The target is a YqcC-like domain-containing protein from an unclassified Alteromonas: MEQQYSAIKKALNTLEEAMRHFSLWPASRPSSSAMQSTLPFAVDTMSFECWLAYIFIPKMRAVINAGQPIPNMQIAPAAEVYLTVSSDEIISLLRDIDNIVNAPTKASYIGPRY

The starting design is a 74-residue minibinder: MSEFEKKFRIVLLKIAKYLIKRAREENIDDPEIILEAVEEEFYEMLFFFGIEDEETREKYREKLREIARKLLSQ

Here is the predicted structure of the unmutated complex.
Amino acid sequence: MEQQYSAIKKALNTLEEAMRHFSLWPASRPSSSAMQSTLPFAVDTMSFECWLAYIFIPKMRAVINAGQPIPNMQIAPAAEVYLTVSSDEIISLLRDIDNIVNAPTKASYIGPRY
Amino acid sequence: MSEFEKKFRIVLLKIAKYLIKRAREENIDDPEIILEAVEEEFYEMLFFFGIEDEETREKYREKLREIARKLLSQ
Repeated sequence: MEQQYSAIKKALNTLEEAMRHFSLWPASRPSSSAMQSTLPFAVDTMSFECWLAYIFIPKMRAVINAGQPIPNMQIAPAAEVYLTVSSDEIISLLRDIDNIVNAPTKASYIGPRY
Repeated sequence: MSEFEKKFRIVLLKIAKYLIKRAREENIDDPEIILEAVEEEFYEMLFFFGIEDEETREKYREKLREIARKLLSQ
């Protein structure tokens, strides 16, 4: 878990740096009302890039800082669909984070692999 | 259907394909067991999608189940 948290922290920093490099990090924080969206990725109130910068990344950092288990996730597929400007680099970085976080499927409880 | 719903269905298809592939890589061949595993893993992912309302989470769980069932029938 400590090694997983360290890897995710580094990957989140790399993601933020890449988003800034490609000018995908939004200049301003979303309004309080925009943050209250009930749709996936707050898609009705902000761009996917904005959701990454001001909701997803802070949420991940908070979970890690609290020492809480990280739920399974698949954010890269959403990025493939919702990014305003498609970026193979951003999608690849999100894939890396997804891979670090994801537990095996329900099948993994059948027992250890060989 | 709204543009969001069309795009989100594409996301759900991508996720379902990936989760089915992972279940098969873990040597699960029974479609009903694969379906159950895929649904459970997907349900945990909804936390990150920003969906915390139980009614909405169940709605998208059902949507993913239908997509996965179609994929497994092929």

The site combines two target loops, around P40 and N72, with neighbouring helices. Binder helix 1 lies along the target's P77, A78, V81 and Y82, while binder helix 2 meets its F41, the stretch from F56 to V63, and the I70–Q74 loop.

Every structure and outcome here is predicted, and nothing rests on a binding measurement. Each step makes substitutions in the binder and is compared with the current lead, which at first is the starting design.

## Step 1: K7P+F48L

Problem: If K7P+F48L were the only difference from the current lead, would predicted binding stay the same?

Solution: No, it would decrease. In helix 2, leucine 48 still touches the target's P71 and M73 but misses F56, M60 and I70, which phenylalanine reaches. In helix 1, proline 7 loses the target's V81 and may strain the helical backbone. Either could be responsible, and both are dropped.

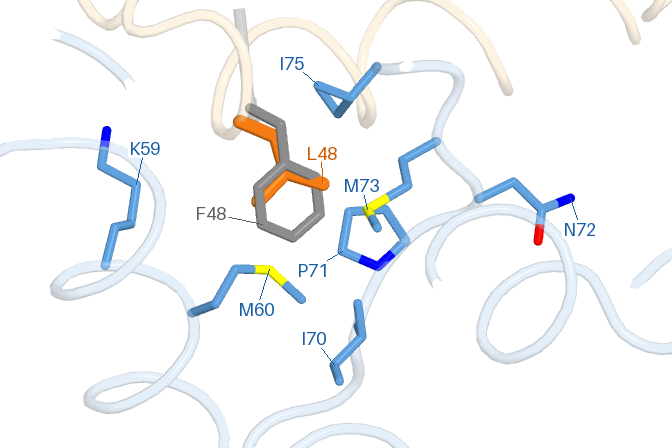
F48L near the target's M60, I70, P71 and M73, with the old side chain gray, the new one orange and target residues blue. Throughout, dashed lines are the polar contacts of just the one model drawn; some don't hold up in repeat predictions, and the text doesn't count them.

## Step 2: K7A+G50S

Problem: Does K7A+G50S do anything to predicted binding?

Solution: Yes, it weakens it. Alanine 7 keeps the target's Y82 but falls short of V81. Serine 50, in a binder loop, only grazes the target and gives up glycine's backbone freedom. The two effects cannot be separated, and the lead stands.

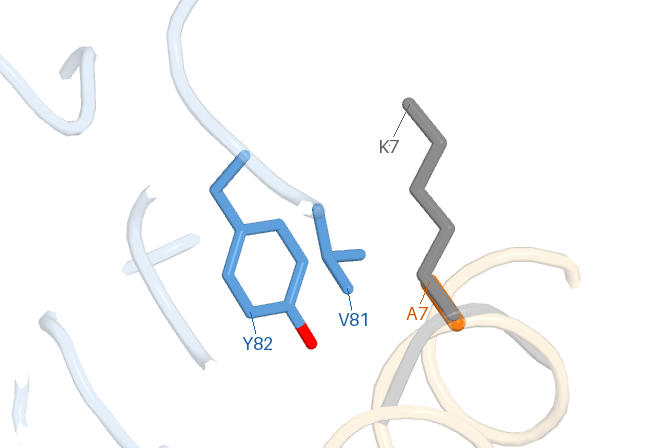
K7A beside the target's V81 and Y82.

## Step 3: K7W

Problem: Is K7W expected to make this a better binder?

Solution: No, a worse one, so lysine stays. Tryptophan rests against the target's V81 and Y82 just as lysine does, so the contacts do not explain the decline. A bulky, rigid ring may simply fit less comfortably than a flexible chain.

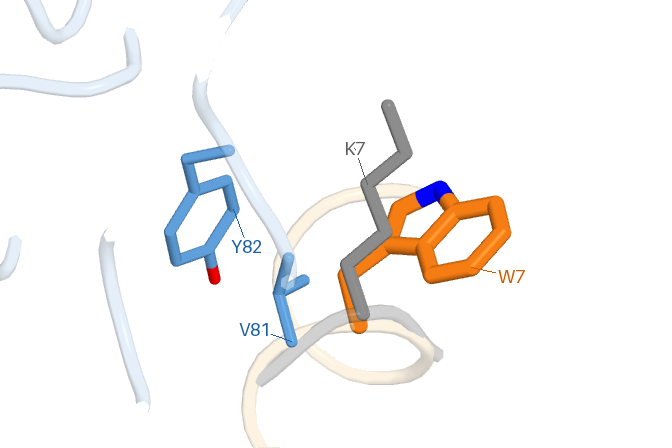
K7W beside the target's V81 and Y82.

## Step 4: V11L

Problem: What is the predicted binding consequence of V11L?

Solution: Decline. Valine 11 in helix 1 nestles among the target's P77, A78, V81 and Y82. Leucine reaches the target's F41 but loses V81 and Y82, and the binder's I10 also leaves V81. The spot seems to suit the more compact valine, which is retained.

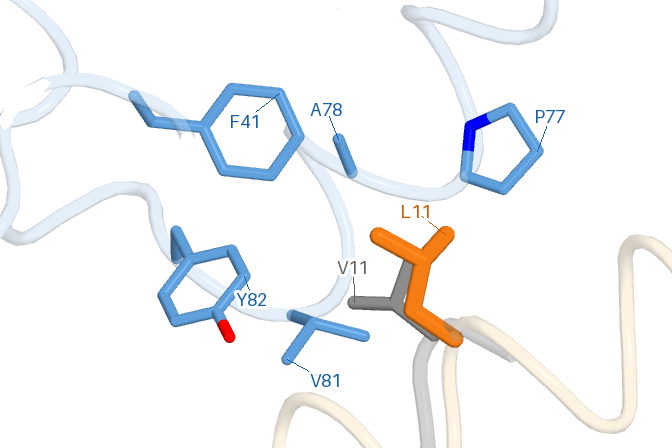
V11L among the target's F41, P77, A78, V81 and Y82.

## Step 5: I15G

Problem: Briefly: I15G and predicted binding?

Solution: No real effect. Glycine removes the side chain that leans on the target's Q74 from helix 1. The binder shifts, its M45 loses the target's N72 and Q74, and its E41 gains a hydrogen bond to Q74. Gains may offset losses, and the lead keeps isoleucine.

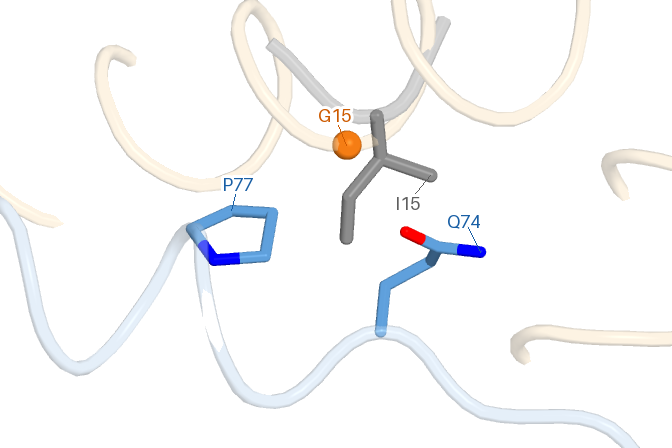
I15G near the target's Q74 and P77.

## Step 6: A23R+Y60W

Problem: With A23R+Y60W as the only change, would computed binding stay the same?

Solution: Yes, about the same. Position 23 in helix 1 makes no lasting target contact with either side chain. In helix 3, tryptophan 60 loses tyrosine's contact with the target's P40, which suggests that this contact is dispensable. Neither substitution is kept.

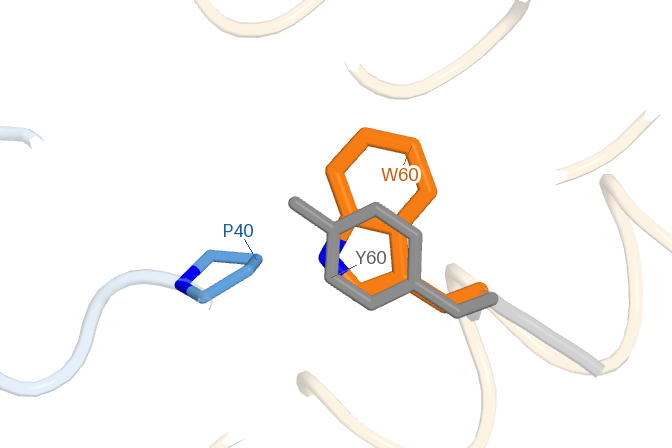
Y60W near the target's P40.

## Step 7: R22Q+M45S

Problem: Does R22Q+M45S have any effect on modelled binding?

Solution: Yes, it strengthens it, and the pair joins the lead. Methionine 45 in helix 2 lies against the target's N72, M73 and Q74. Serine keeps the latter two and forms a backbone-to-backbone hydrogen bond with N72, while the binder's E44 moves its own hydrogen bond to that residue's backbone.

A smaller side chain plausibly lets the helix settle closer to this loop. Position 22 in helix 1 only brushes the target before and after, but its share of the gain is unknown.

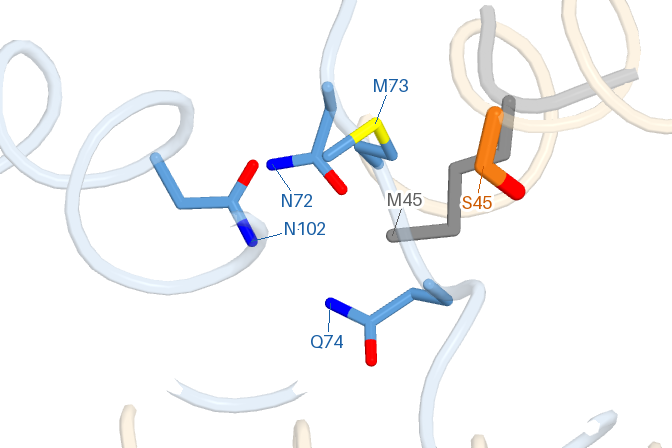
M45S beside the target's N72, M73 and Q74.

## Step 8: I15L+S45P

Problem: Does I15L+S45P make a better binder in the prediction?

Solution: No, a far worse one, and it is discarded. Proline has no backbone NH to donate and tends to distort helices. Position 45 loses its hydrogen bond to the target's N72, and the binder's F47 loses its bond to the target's K59. Leucine 15 keeps the target's Q74 but not P77. Since glycine is tolerated at 15, proline is the likelier cause, though it is not tested alone.

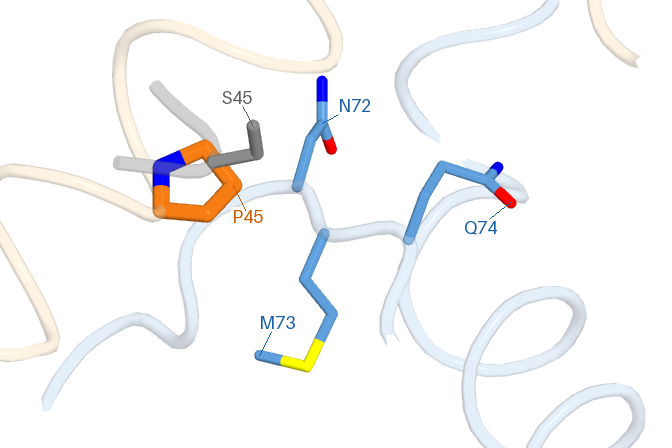
S45P beside the target's N72, M73 and Q74.

## Step 9: I10R

Problem: Which verdict describes the predicted change in binding with I10R?

Solution: None. Both side chains lean on the target's V81 from helix 1. The hydrocarbon stem of arginine can probably stand in for isoleucine while its charged tip stays in water. The lead is unchanged.

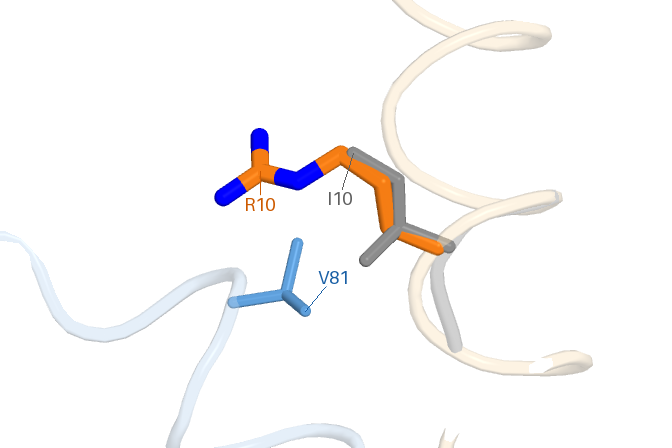
I10R beside the target's V81.

## Step 10: F4Y+F48E

Problem: In short: F4Y+F48E and computed binding?

Solution: The pair impairs it and is set aside. Glutamate 48 keeps only the target's P71, abandoning F56, M60, I70 and M73. A charge is poorly suited to that hydrophobic pocket, which is the likely cost. However, tyrosine 4 in helix 1 also changes partners, trading the target's P40 for L39 and D44.

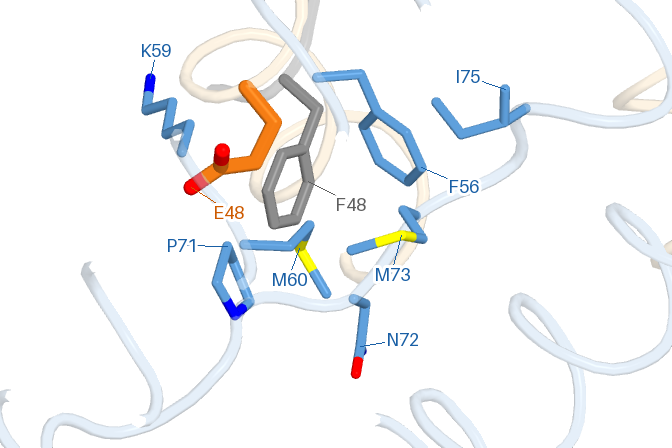
F48E among the target's F56, M60, P71 and M73.

## Step 11: F47M+I51K

Problem: If only F47M+I51K set a design apart from the lead, would predicted binding hold steady?

Solution: No, it would fall. Phenylalanine 47 in helix 2 lies on the target's K59, V63 and P71, with a backbone hydrogen bond to K59, whereas methionine makes no lasting contact. In the following loop, lysine 51 exchanges packing on the target's P40 for a hydrogen bond to Q36. The binder shifts, perhaps because both hydrophobic footholds are gone, and neither substitution is kept.

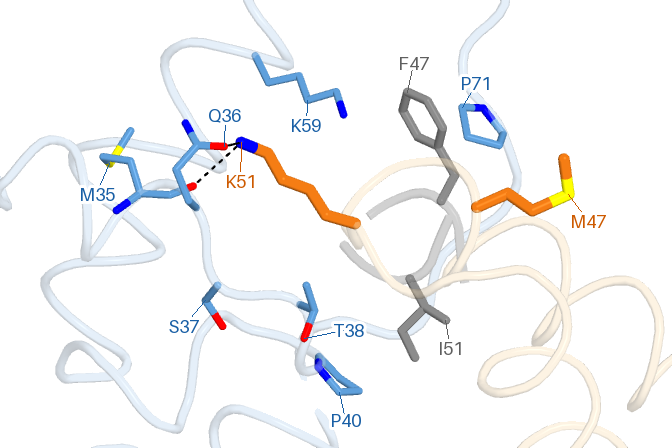
F47M+I51K with the target's Q36, P40, K59 and P71.

## Step 12: Q22R+F47S

Problem: Does Q22R+F47S alter predicted binding at all?

Solution: Yes, it weakens it. Serine 47 preserves the backbone bond to the target's K59 but loses the ring's packing, and the binder's E44 and S45 lose their bonds to the target's N72. The restored arginine 22 bonds to the backbone of the target's N102. The missing ring is a plausible cause, though not an isolated one, and the lead stays.

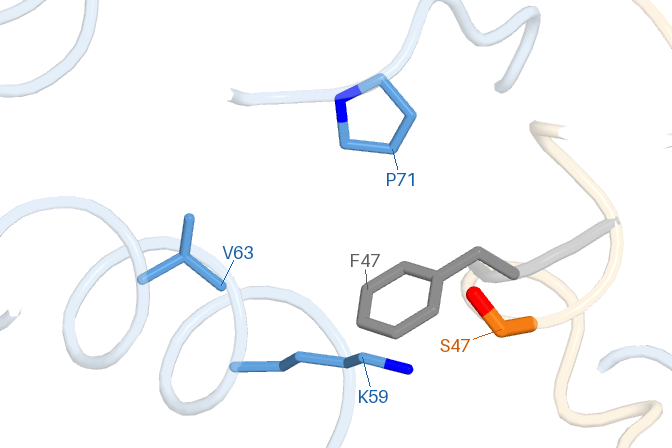
F47S near the target's K59, V63 and P71.

## Step 13: F49M

Problem: Is the binder predicted to be better with F49M?

Solution: Yes, far better, and F49M enters the lead. At the end of helix 2, methionine keeps both the packing and the backbone-to-backbone hydrogen bond with the target's F41, while giving up I75. The binder's I51 gains the target's L39, and its F8 loses F41. These small changes do not account for so large a gain, though a flexible chain may fit beside F41 more easily than a ring.

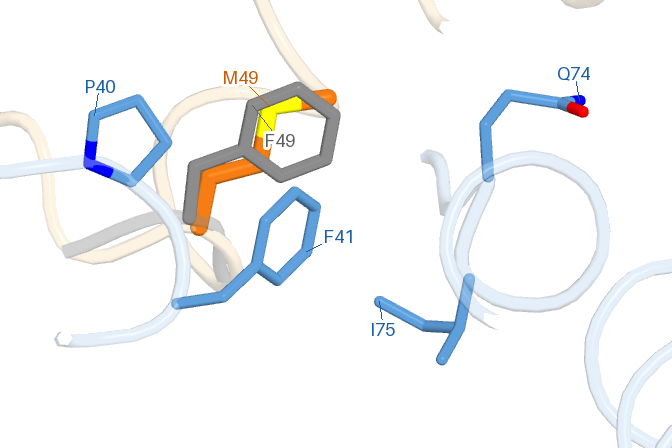
F49M near the target's P40, F41 and I75.

## Step 14: F4L+K7L

Problem: Sum up the modelled binding consequence of F4L+K7L.

Solution: Improvement, so both are carried forward. Leucine 7 covers the target's V81 and Y82 as lysine does, but without a charge. It may offer a useful size between alanine and tryptophan while suiting the helix better than proline. Leucine 4 keeps the target's V43 and trades L39 and P40 for D44. The credit belongs to the pair.

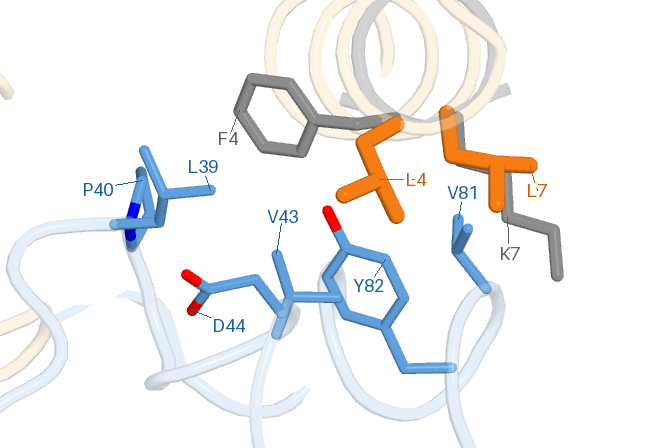
F4L+K7L with the target's P40, V43, D44, V81 and Y82.

## Step 15: E26I+F47W

Problem: Briefly: E26I+F47W and expected binding?

Solution: Essentially no effect. Tryptophan 47 reproduces phenylalanine's contacts with the target's K59, V63 and P71, which fits a preference for an aromatic ring, although the binder's S45 loses its bond to the target's N72. Position 26 in helix 1 has no steady target contact either way. The lead remains as it is.

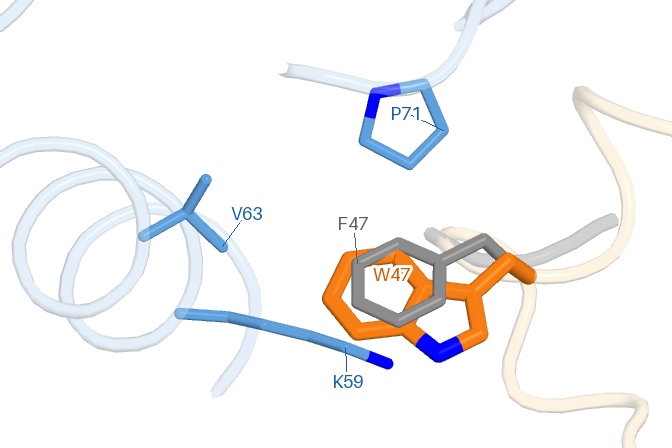
F47W beside the target's K59, V63 and P71.

## Step 16: K14M

Problem: Were K14M the only change to the lead, would predicted binding stay the same?

Solution: No, it would drop sharply. Lysine 14 in helix 1 forms a salt bridge with the target's E80 and lies against V81. Methionine has a similar reach and touches the target's P77 and E80, but cannot pair with the acid. The lost charge probably explains the drop, and lysine stays.

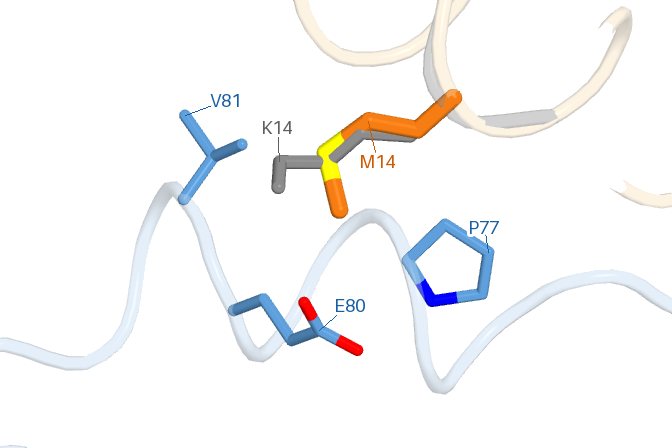
K14M near the target's P77, E80 and V81.

## Step 17: I33D+E40D

Problem: Does I33D+E40D do anything to computed binding?

Solution: Not really, it is neutral. Both positions lie in helix 2 and make no steady contact with the target before or after, which probably explains the indifference. Neither substitution is adopted.

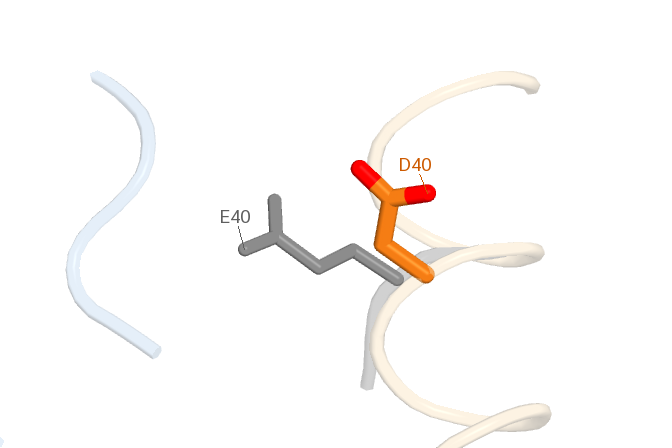
E40D, with no target residue close enough to be drawn.

## What the target wants

The best design carries F4L+K7L+R22Q+M45S+F49M and is predicted to bind far better than the start, with a confidently modelled interface.

Its sequence is: MSELEKLFRIVLLKIAKYLIKQAREENIDDPEIILEAVEEEFYESLFFMGIEDEETREKYREKLREIARKLLSQ

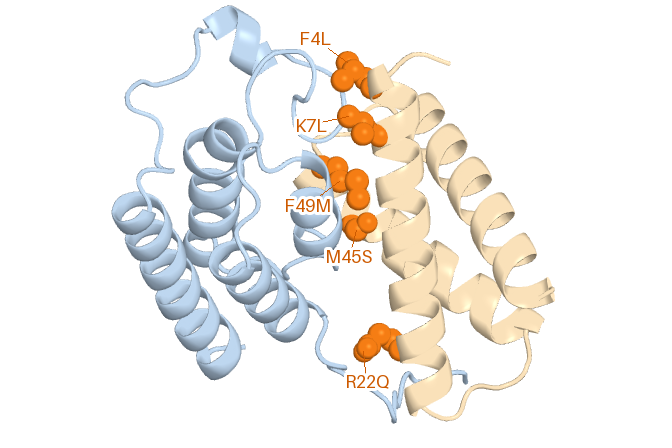
The final complex, with the target pale blue, the binder pale orange and the side chains that differ from the start as orange spheres.

On binder helix 1, the predictions favor a positive lysine at 14 opposite the target's E80, a compact valine at 11 against A78, V81 and Y82, and leucines at 4 and 7, taken together.

On binder helix 2, they favor methionine at 49 beside the target's F41. Designs also fare better with phenylalanine at 48 in the pocket formed by the target's F56, M60, I70 and M73, an aromatic ring at 47 over V63 and P71, and a small serine at 45 whose backbone bonds to N72. The evidence for those three positions comes from paired substitutions.

The predictions argue against removing the charge at binder position 14, or placing leucine at 11 or tryptophan at 7. With less certainty, they also discourage proline in the contacting helices and a smaller or charged residue at 48. Binder positions 10, 15, 23, 26, 33, 40 and 60 each tolerate a change, with no predicted gain.